# Substitutions in a nanobody against a NUDIX hydrolase

Target, a NUDIX hydrolase: MSESLEGDGPLADRFEERPVVASETVFRGRVWDVVSETVDLGEAGAVTREFVRHPGAVAVAAVDAEGRIALIQQYRHPVRTFEWEIPAGLLDVEGEAPHVGAARELHEEADLVAGTWHVLADYVSSPGGLDEALRIYLARDLSPVPHEDRHTRDGEELGMPLRWVPLEQVRDAFLAGDLHNATMGIAALAALASREQGWSTLRPVDAPWPRRSA

Starting nanobody, numbered sequentially along its chain: EVQLVESGGGLVQAGGSLRLFCAASGFTIRNAQTAWLRQAPGKRREWVATIGRYIPIFYADSVKDRFTISRDNAKNTVSLQMNSLKPEDTAIYFCARVESRSRGGGKRAIQYWGQGTQVTVSS

Folding the sequences together gives this model.
Amino acid sequence: MSESLEGDGPLADRFEERPVVASETVFRGRVWDVVSETVDLGEAGAVTREFVRHPGAVAVAAVDAEGRIALIQQYRHPVRTFEWEIPAGLLDVEGEAPHVGAARELHEEADLVAGTWHVLADYVSSPGGLDEALRIYLARDLSPVPHEDRHTRDGEELGMPLRWVPLEQVRDAFLAGDLHNATMGIAALAALASREQGWSTLRPVDAPWPRRSA
Amino acid sequence: EVQLVESGGGLVQAGGSLRLFCAASGFTIRNAQTAWLRQAPGKRREWVATIGRYIPIFYADSVKDRFTISRDNAKNTVSLQMNSLKPEDTAIYFCARVESRSRGGGKRAIQYWGQGTQVTVSS
């Protein structure tokens, strides 16, 4: 009955790389590279997959004492949408700890400083086409940056509105199909679930991250 | 031209102290994020501490409560006070400045590096 099938073990992903027998960058983009890798699957033979190599990302669920999350709106051309999102940034600073990068992005995108930081959730965004790993932090004990010291925005960041939205309203709008950003949706749902459990699910900022991009 | 120059490295006995300095020119450190990193022989470069105007001061767990990062805006320098040094603190120490020019995924951060200063902690 309890055979050696892996379905009997703990419910956890396994991070086990198969042998890569060939690897080539076939396009070098401004931010993304596309690679083509041939992987040895043993009896199944070798297969070739093209995917986007991604530096990884961090995102910030900034939640105030009233249970509202800071949302920013940004135009995303690949999906032709003005999306409501949470502050986020790439892990493209050599040597920078991910939570330090998250704090920087919170200031730059939302003009906020947080006194309390935890890991809320980790996820893989679209593993069929890119190797992005994303860590979502919960940031609490928020203070605004004084108006005279706020980050100057340009380009596609010009005119990025900020809204404080109750977590329950984000949940309801996401479930109604009115909000679509995965990182924001996961953040709001995870924050609600964690709060229901007395925040016992939160992990320290340096919690292990098996698929660490760096 | 942006430049960062580290100084203050040297040889010290375990349990001793050193103070490292990072002199900046071509920009004002008051509004910049500045980090100390270190690279031990045969190891990857490791983050140590970060100071910025509107972020908390952060330390790596391995140095917390022993190292203190600080900024002198008048001298345009960042320093790292290193106390209770251990042999595993032996490394080349670098300071780095990060400049972020755009929000979202469109632009990459720009990093500027110093040449590093050697710290050797003897047992």

All structures and binding effects here are computed estimates that only experiments could confirm.

## Valine in place of Thr34

Binder Thr34, in CDR1, has no consistent target contact. Does valine in its place matter?

Result: The substitution is computed to be favorable, and this mutant becomes the reference, the design used for comparison. Val34 also lacks consistent contact, but binder Arg108 now packs against target Val31, suggesting an indirect effect.

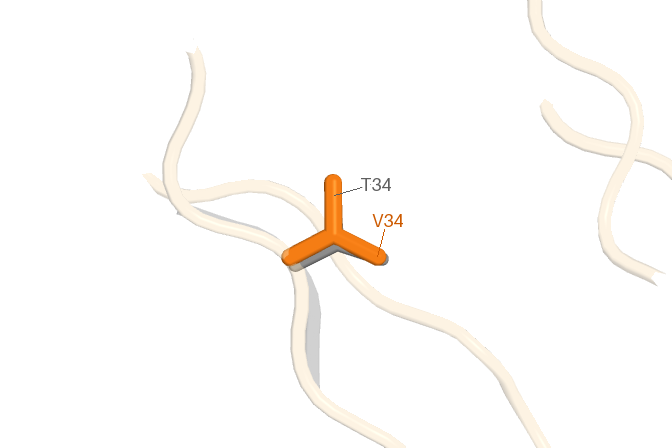
Valine (orange) in place of Thr34 (gray), with no target residue (blue in other close-ups) near enough to draw. Only one of the repeated predictions is pictured each time, with dashes for its possible hydrogen bonds; some don't hold up in repeat predictions, and the text doesn't count them.

## Tyrosine in place of Gln111

In CDR3, Gln111 lies against target Val93 and hydrogen-bonds to the backbone of target Glu94. Can tyrosine serve here?

Result: Tyrosine is computed to be strongly unfavorable, so the reference stays. No reliable binding arrangement emerges; the rigid ring may be unable to reproduce glutamine's hydrogen bond.

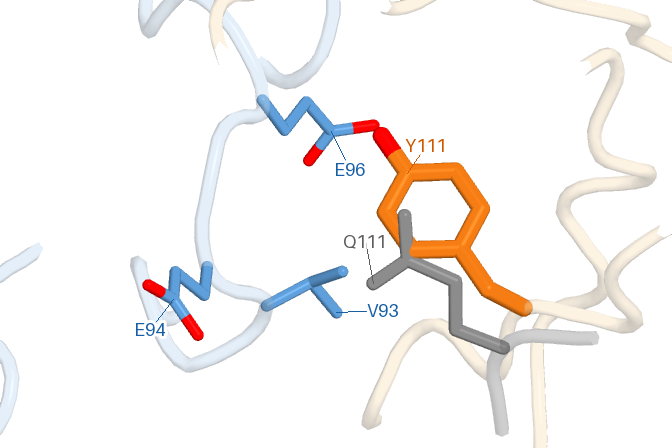
Tyrosine in place of Gln111, with target Val93, Glu94 and Glu96.

## Lysine in place of Arg53

Arg53 in CDR2 forms a salt bridge with target Asp149. How does lysine, also positive, compare?

Result: Computed to be favorable, this mutant becomes the reference. The bridge persists. Binder Ser102 gains a hydrogen bond to target Asp154, and binder Lys107 a salt bridge to target Glu157, while binder Gln33 stops packing against target Arg104. The benefit may come from those CDR3 gains.

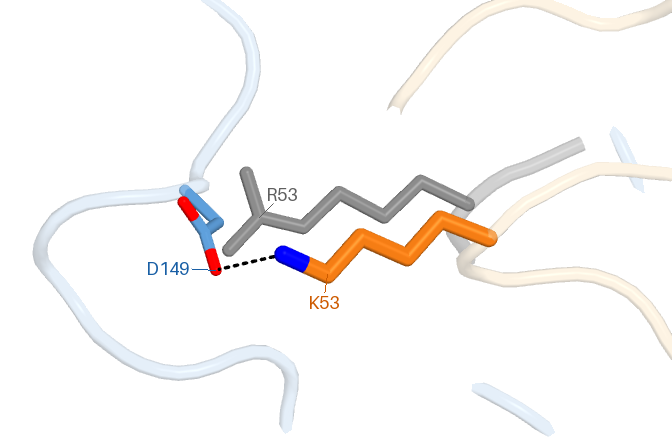
Lysine in place of Arg53, with target Asp149.

## Threonine in place of Val34

Binder Val34 makes no lasting target contact. What happens when threonine returns?

Result: The reversal is computed to be strongly unfavorable, and valine stays. Threonine makes no lasting contact either, so contacts offer no explanation. Perhaps nonpolar valine supports CDR1 better.

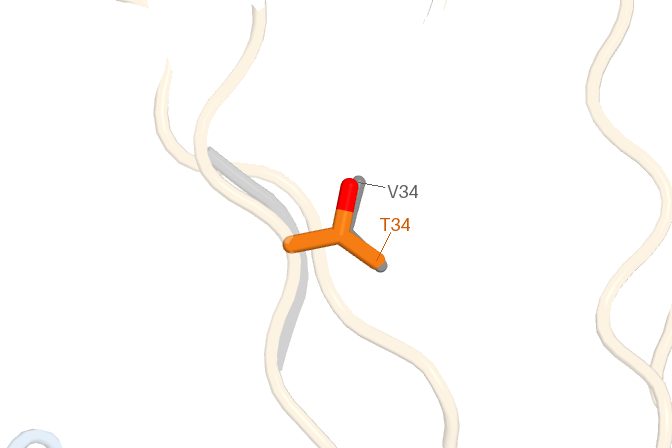
Threonine in place of Val34, with no target residue near enough to draw.

## Tryptophan in place of Val98

CDR3's Val98 rests against target Val93 and Arg104. What does the much larger tryptophan do?

Result: It is computed to be strongly unfavorable and is dropped. The binder cannot be placed with confidence, possibly because the ring overfills this space.

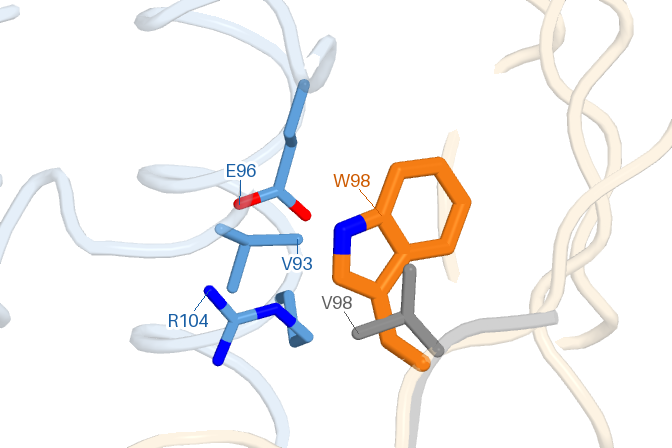
Tryptophan in place of Val98, with target Val93, Glu96 and Arg104.

## Histidine in place of Lys107

Lys107 in CDR3 forms salt bridges with target Glu105, Glu108, Glu109 and Glu157. How does histidine fare?

Result: This mutant is computed to be unfavorable, so lysine remains. His107 loses the bridges and only grazes target Val31. Shorter and mostly neutral, it probably suits the acidic cluster poorly.

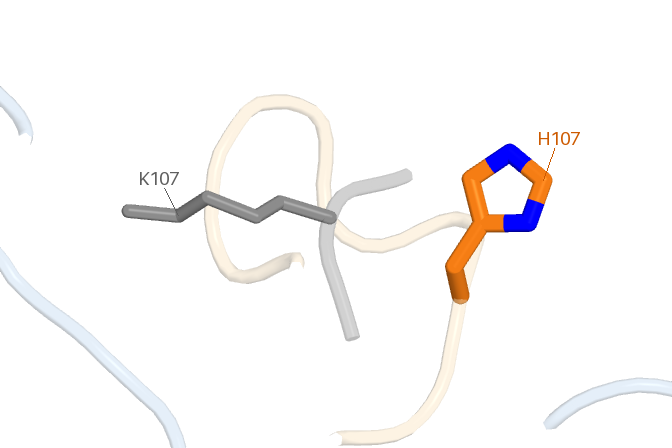
Histidine in place of Lys107, with the old binder overlaid on the new pose and no target residue near enough to draw.

## Alanine in place of Arg108

Binder Arg108, in CDR3, leans on target Val31. What follows from shortening it to alanine?

Result: The shortening is computed to be strongly unfavorable and is not kept. Ala108 merely brushes target Asp92. Lost reach, lost charge or both could be responsible.

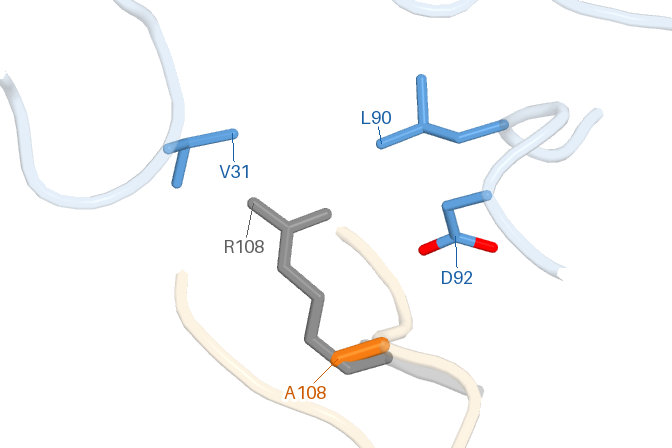
Alanine in place of Arg108, with target Val31, Leu90 and Asp92.

## Threonine in place of Ala109

Ala109 in CDR3 lightly touches target Asp92, Val93 and Arg104. Does threonine suit this spot?

Result: Threonine is computed to be unfavorable; the reference holds. Thr109 has no consistent contact, and the binder shifts, moving its Trp47 from target Ala97 and His99 to Val93, Gly95 and Glu96. A polar side chain branched near the backbone may fit awkwardly.

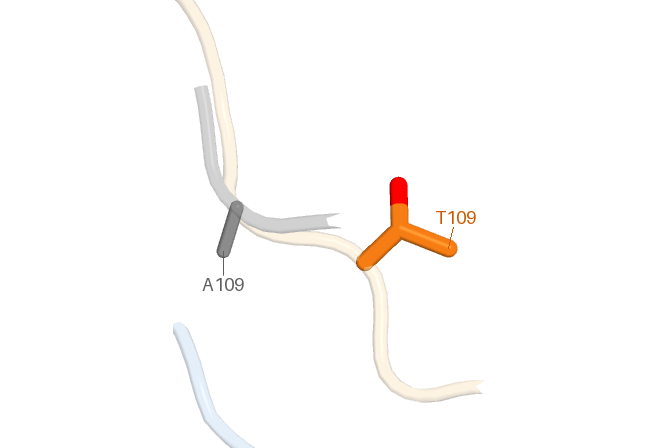
Threonine in place of Ala109, with the old binder overlaid on the new pose and no target residue near enough to draw.

## Valine in place of Ile29, leucine in place of Ala109

CDR1's Ile29 lacks consistent target contact, while binder Ala109 skims target Asp92, Val93 and Arg104. What do valine and leucine, respectively, do together?

Result: The pair is computed to be favorable, and both enter the reference. Val29 still lacks contact, whereas Leu109 packs against target Val93 and Arg104. Binder Lys107 loses target Glu157. Leucine's packing plausibly helps, but neither substitution is tested alone.

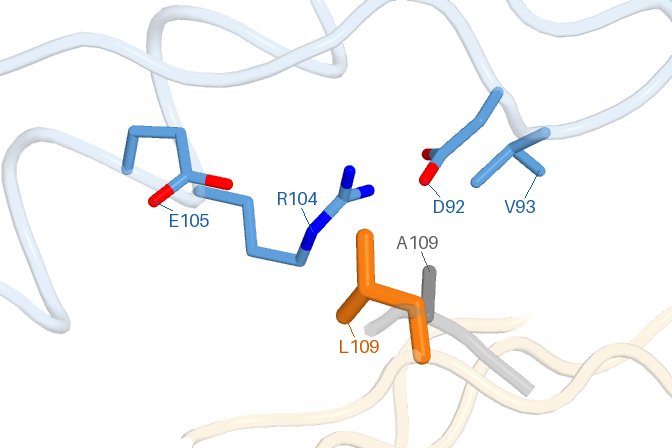
Leucine in place of Ala109, with target Asp92, Val93, Arg104 and Glu105.

## Tyrosine in place of Lys53

Binder Lys53 pairs its charge with target Asp149. How does tyrosine perform there?

Result: Lysine stays, because tyrosine is computed to be strongly unfavorable. The binder's placement becomes uncertain. Since arginine and lysine both form the bridge, positive charge probably matters.

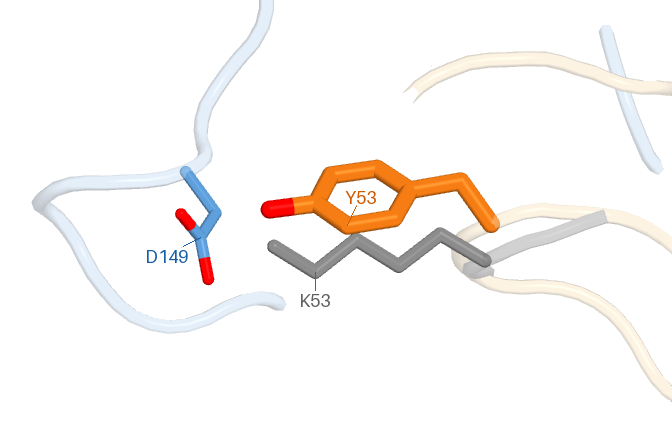
Tyrosine in place of Lys53, overlaid on the earlier design's pose, with target Asp149.

## Lysine in place of Ser100, arginine in place of Gly105

In CDR3, Ser100 hydrogen-bonds to target Glu108, and Gly105 grazes target Gly155 and Glu156. What comes of lysine and arginine in their respective places?

Result: Together they are computed to be strongly unfavorable, and neither is kept. Lys100 packs against target Glu108 and Arg105 against target Glu156, without salt bridges. The binder shifts, and its Lys107 loses bridges to target Glu105 and Glu108. Crowding may be the cause, though either substitution could be responsible.

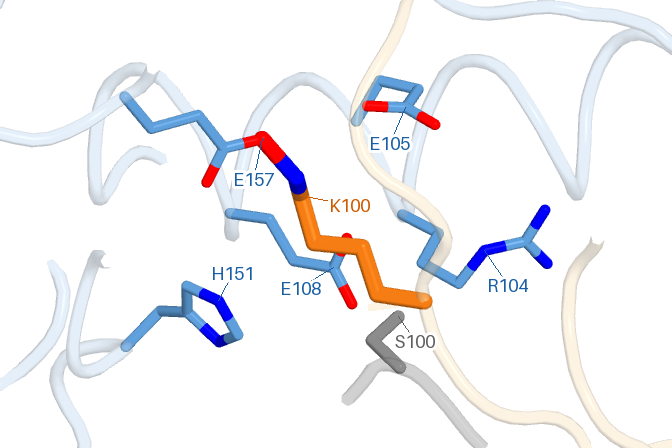
Lysine in place of Ser100, with target Arg104, Glu105, Glu108, His151 and Glu157.

## Serine in place of Thr50

Thr50 in CDR2 sits against target Val100. Is serine, one methyl group smaller, equivalent?

Result: Serine is computed to be strongly unfavorable, so threonine remains. Ser50 hardly reaches target Val100, and the binder moves, separating its Leu37 from target Gly95 and its Trp47 from target Ala97 and His99. The methyl probably helps seat this face.

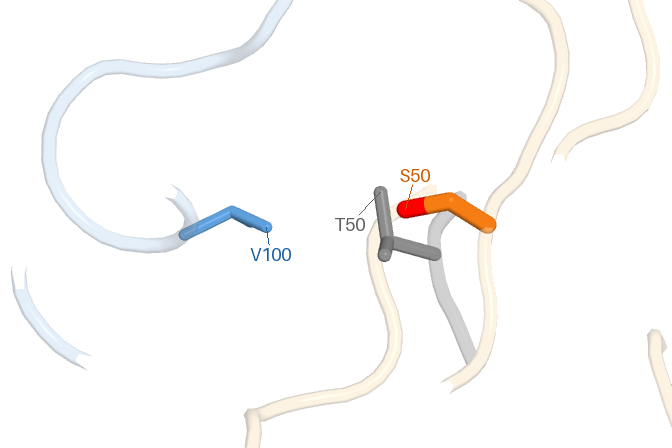
Serine in place of Thr50, with target Val100.

## Threonine in place of Ser100

Binder Ser100 offers a hydrogen bond to target Glu108. What does threonine change?

Result: The substitution is computed to be roughly neutral, leaving the reference unchanged. Thr100 keeps the bond and adds packing against target Glu108 and His151, suggesting that the hydroxyl matters more than the extra contact.

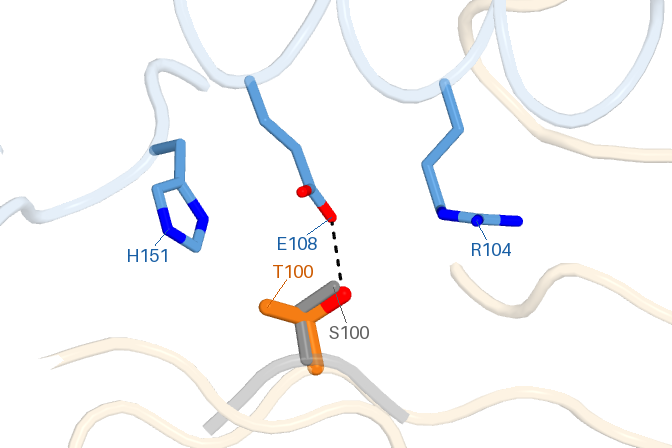
Threonine in place of Ser100, with target Arg104, Glu108 and His151.

## Glutamate in place of Phe58

CDR2's Phe58 nestles against target His99, Val100 and Trp117. How does glutamate compare?

Result: Computed to be strongly unfavorable, glutamate is discarded. It hydrogen-bonds to target His99 and still touches Val100, but loses Trp117 as the binder shifts. A charge likely suits this largely nonpolar patch poorly.

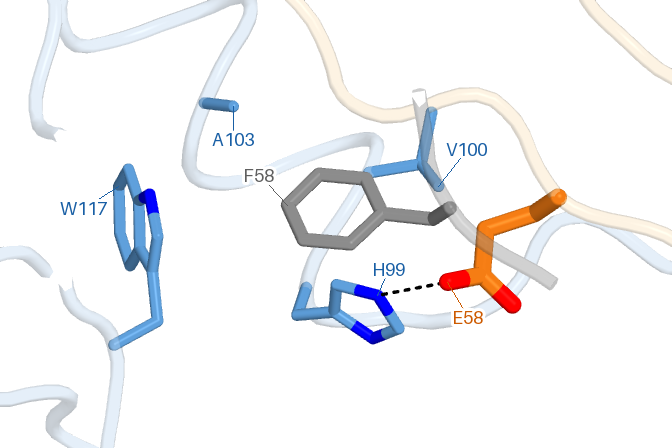
Glutamate in place of Phe58, with target His99, Val100, Ala103 and Trp117.

## Isoleucine in place of Phe58

Can nonpolar isoleucine take binder Phe58's place against target His99, Val100 and Trp117?

Result: This too is computed to be strongly unfavorable, and phenylalanine stays. No dependable complex is predicted. Hydrophobicity alone seems insufficient without the broad, flat ring.

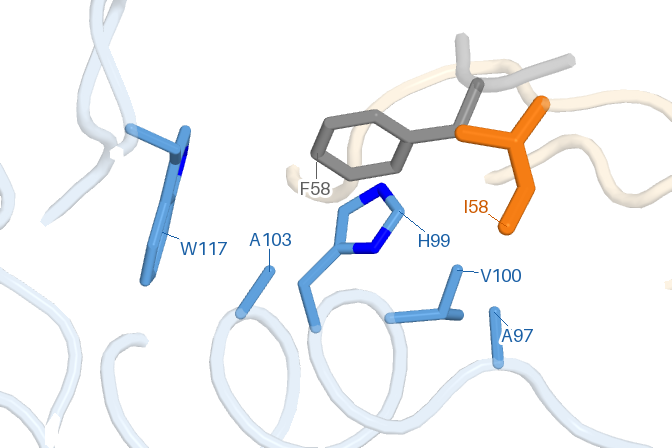
Isoleucine in place of Phe58, with target Ala97, His99, Val100, Ala103 and Trp117.

## Leucine in place of Ser100

What happens with leucine in place of binder Ser100, the hydrogen-bond partner of target Glu108?

Result: The mutant is computed to be strongly unfavorable and is set aside. Its position on the target is unresolved. Given that threonine is tolerated, the missing hydroxyl or greater bulk may be responsible.

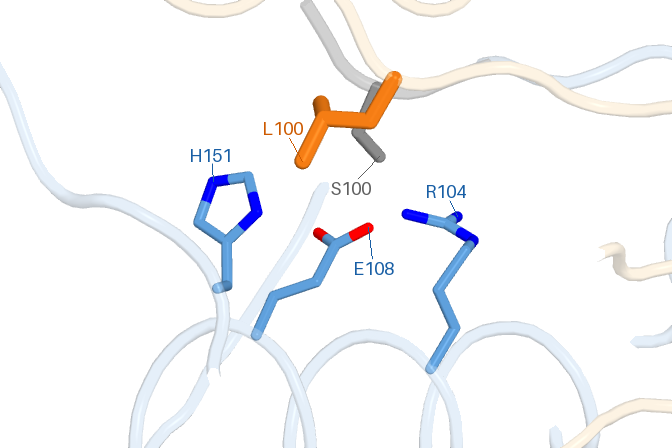
Leucine in place of Ser100, with target Arg104, Glu108 and His151.

## Lysine in place of Arg103

Arg103 in CDR3 just reaches target Asp154. Does lysine make a difference?

Result: The effect is computed to be about neutral, and arginine stays. Lys103 has no persistent target contact, so that light touch probably contributes little.

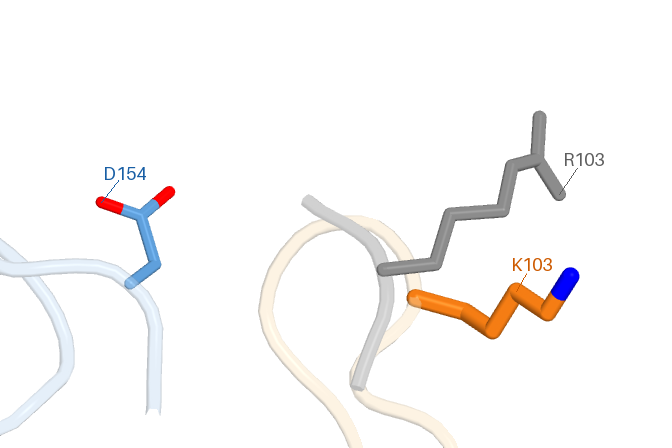
Lysine in place of Arg103, with target Asp154.

## Leucine in place of Ser102

Ser102 in CDR3 brushes target His151, Thr152, Asp154 and Glu157. How does leucine fare?

Result: Leucine is computed to be essentially neutral, so the reference stands. It packs against target Arg153 and Asp154, but nonpolar contact with this charged loop may be worth little.

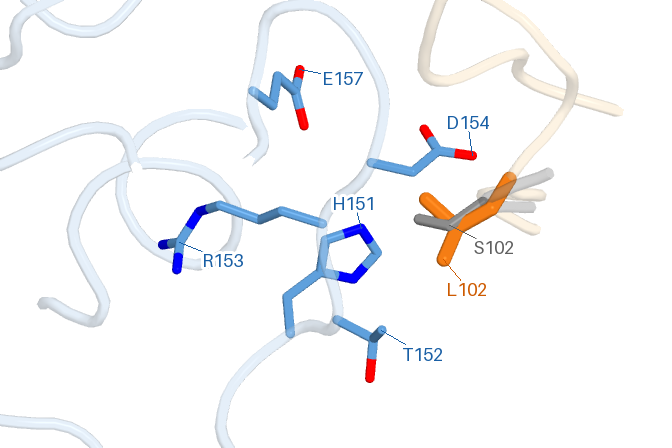
Leucine in place of Ser102, with target His151, Thr152, Arg153, Asp154 and Glu157.

## What this target wants from a binder

The best design carries Val29, Val34, Lys53 and Leu109 and is computed to be far more favorable than the start, with moderate confidence in its predicted interface.

Its sequence: EVQLVESGGGLVQAGGSLRLFCAASGFTVRNAQVAWLRQAPGKRREWVATIGKYIPIFYADSVKDRFTISRDNAKNTVSLQMNSLKPEDTAIYFCARVESRSRGGGKRLIQYWGQGTQVTVSS

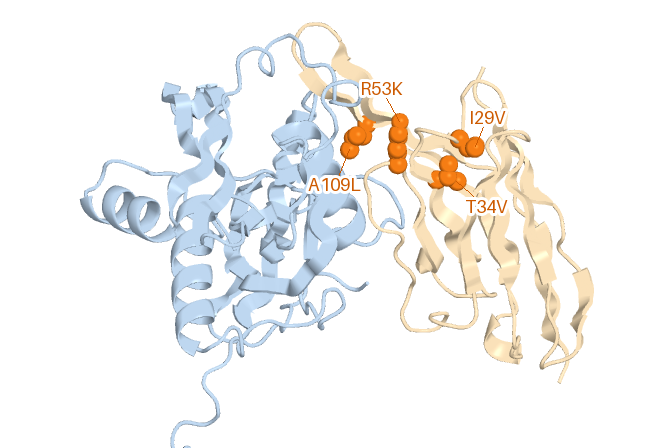
The whole final complex, with the target pale blue, the binder pale orange and side chains differing from the start as orange spheres.

Around target His99 and Val100, the predictions favor an aromatic ring at binder position 58 and threonine at 50, alongside framework Trp47. Against target Val93 and Arg104, they favor moderately sized aliphatic side chains, binder Val98 and probably Leu109, with binder Gln111 bonding to the nearby target backbone.

The target's acidic residues are predicted to prefer precisely placed partners: binder Lys53 for Asp149, Lys107 for the glutamate cluster, and a small hydroxyl side chain at binder position 100 for Glu108. Binder Tyr54 also makes broad contact but is never varied. Binder Val34 and Arg108 appear worth keeping, although neither has a consistent target contact in the final complex.

The predictions argue against large rings at binder positions 53, 98 and 111, long side chains at 100, threonine at 34 or 109, and trimming Thr50, Phe58 or Arg108.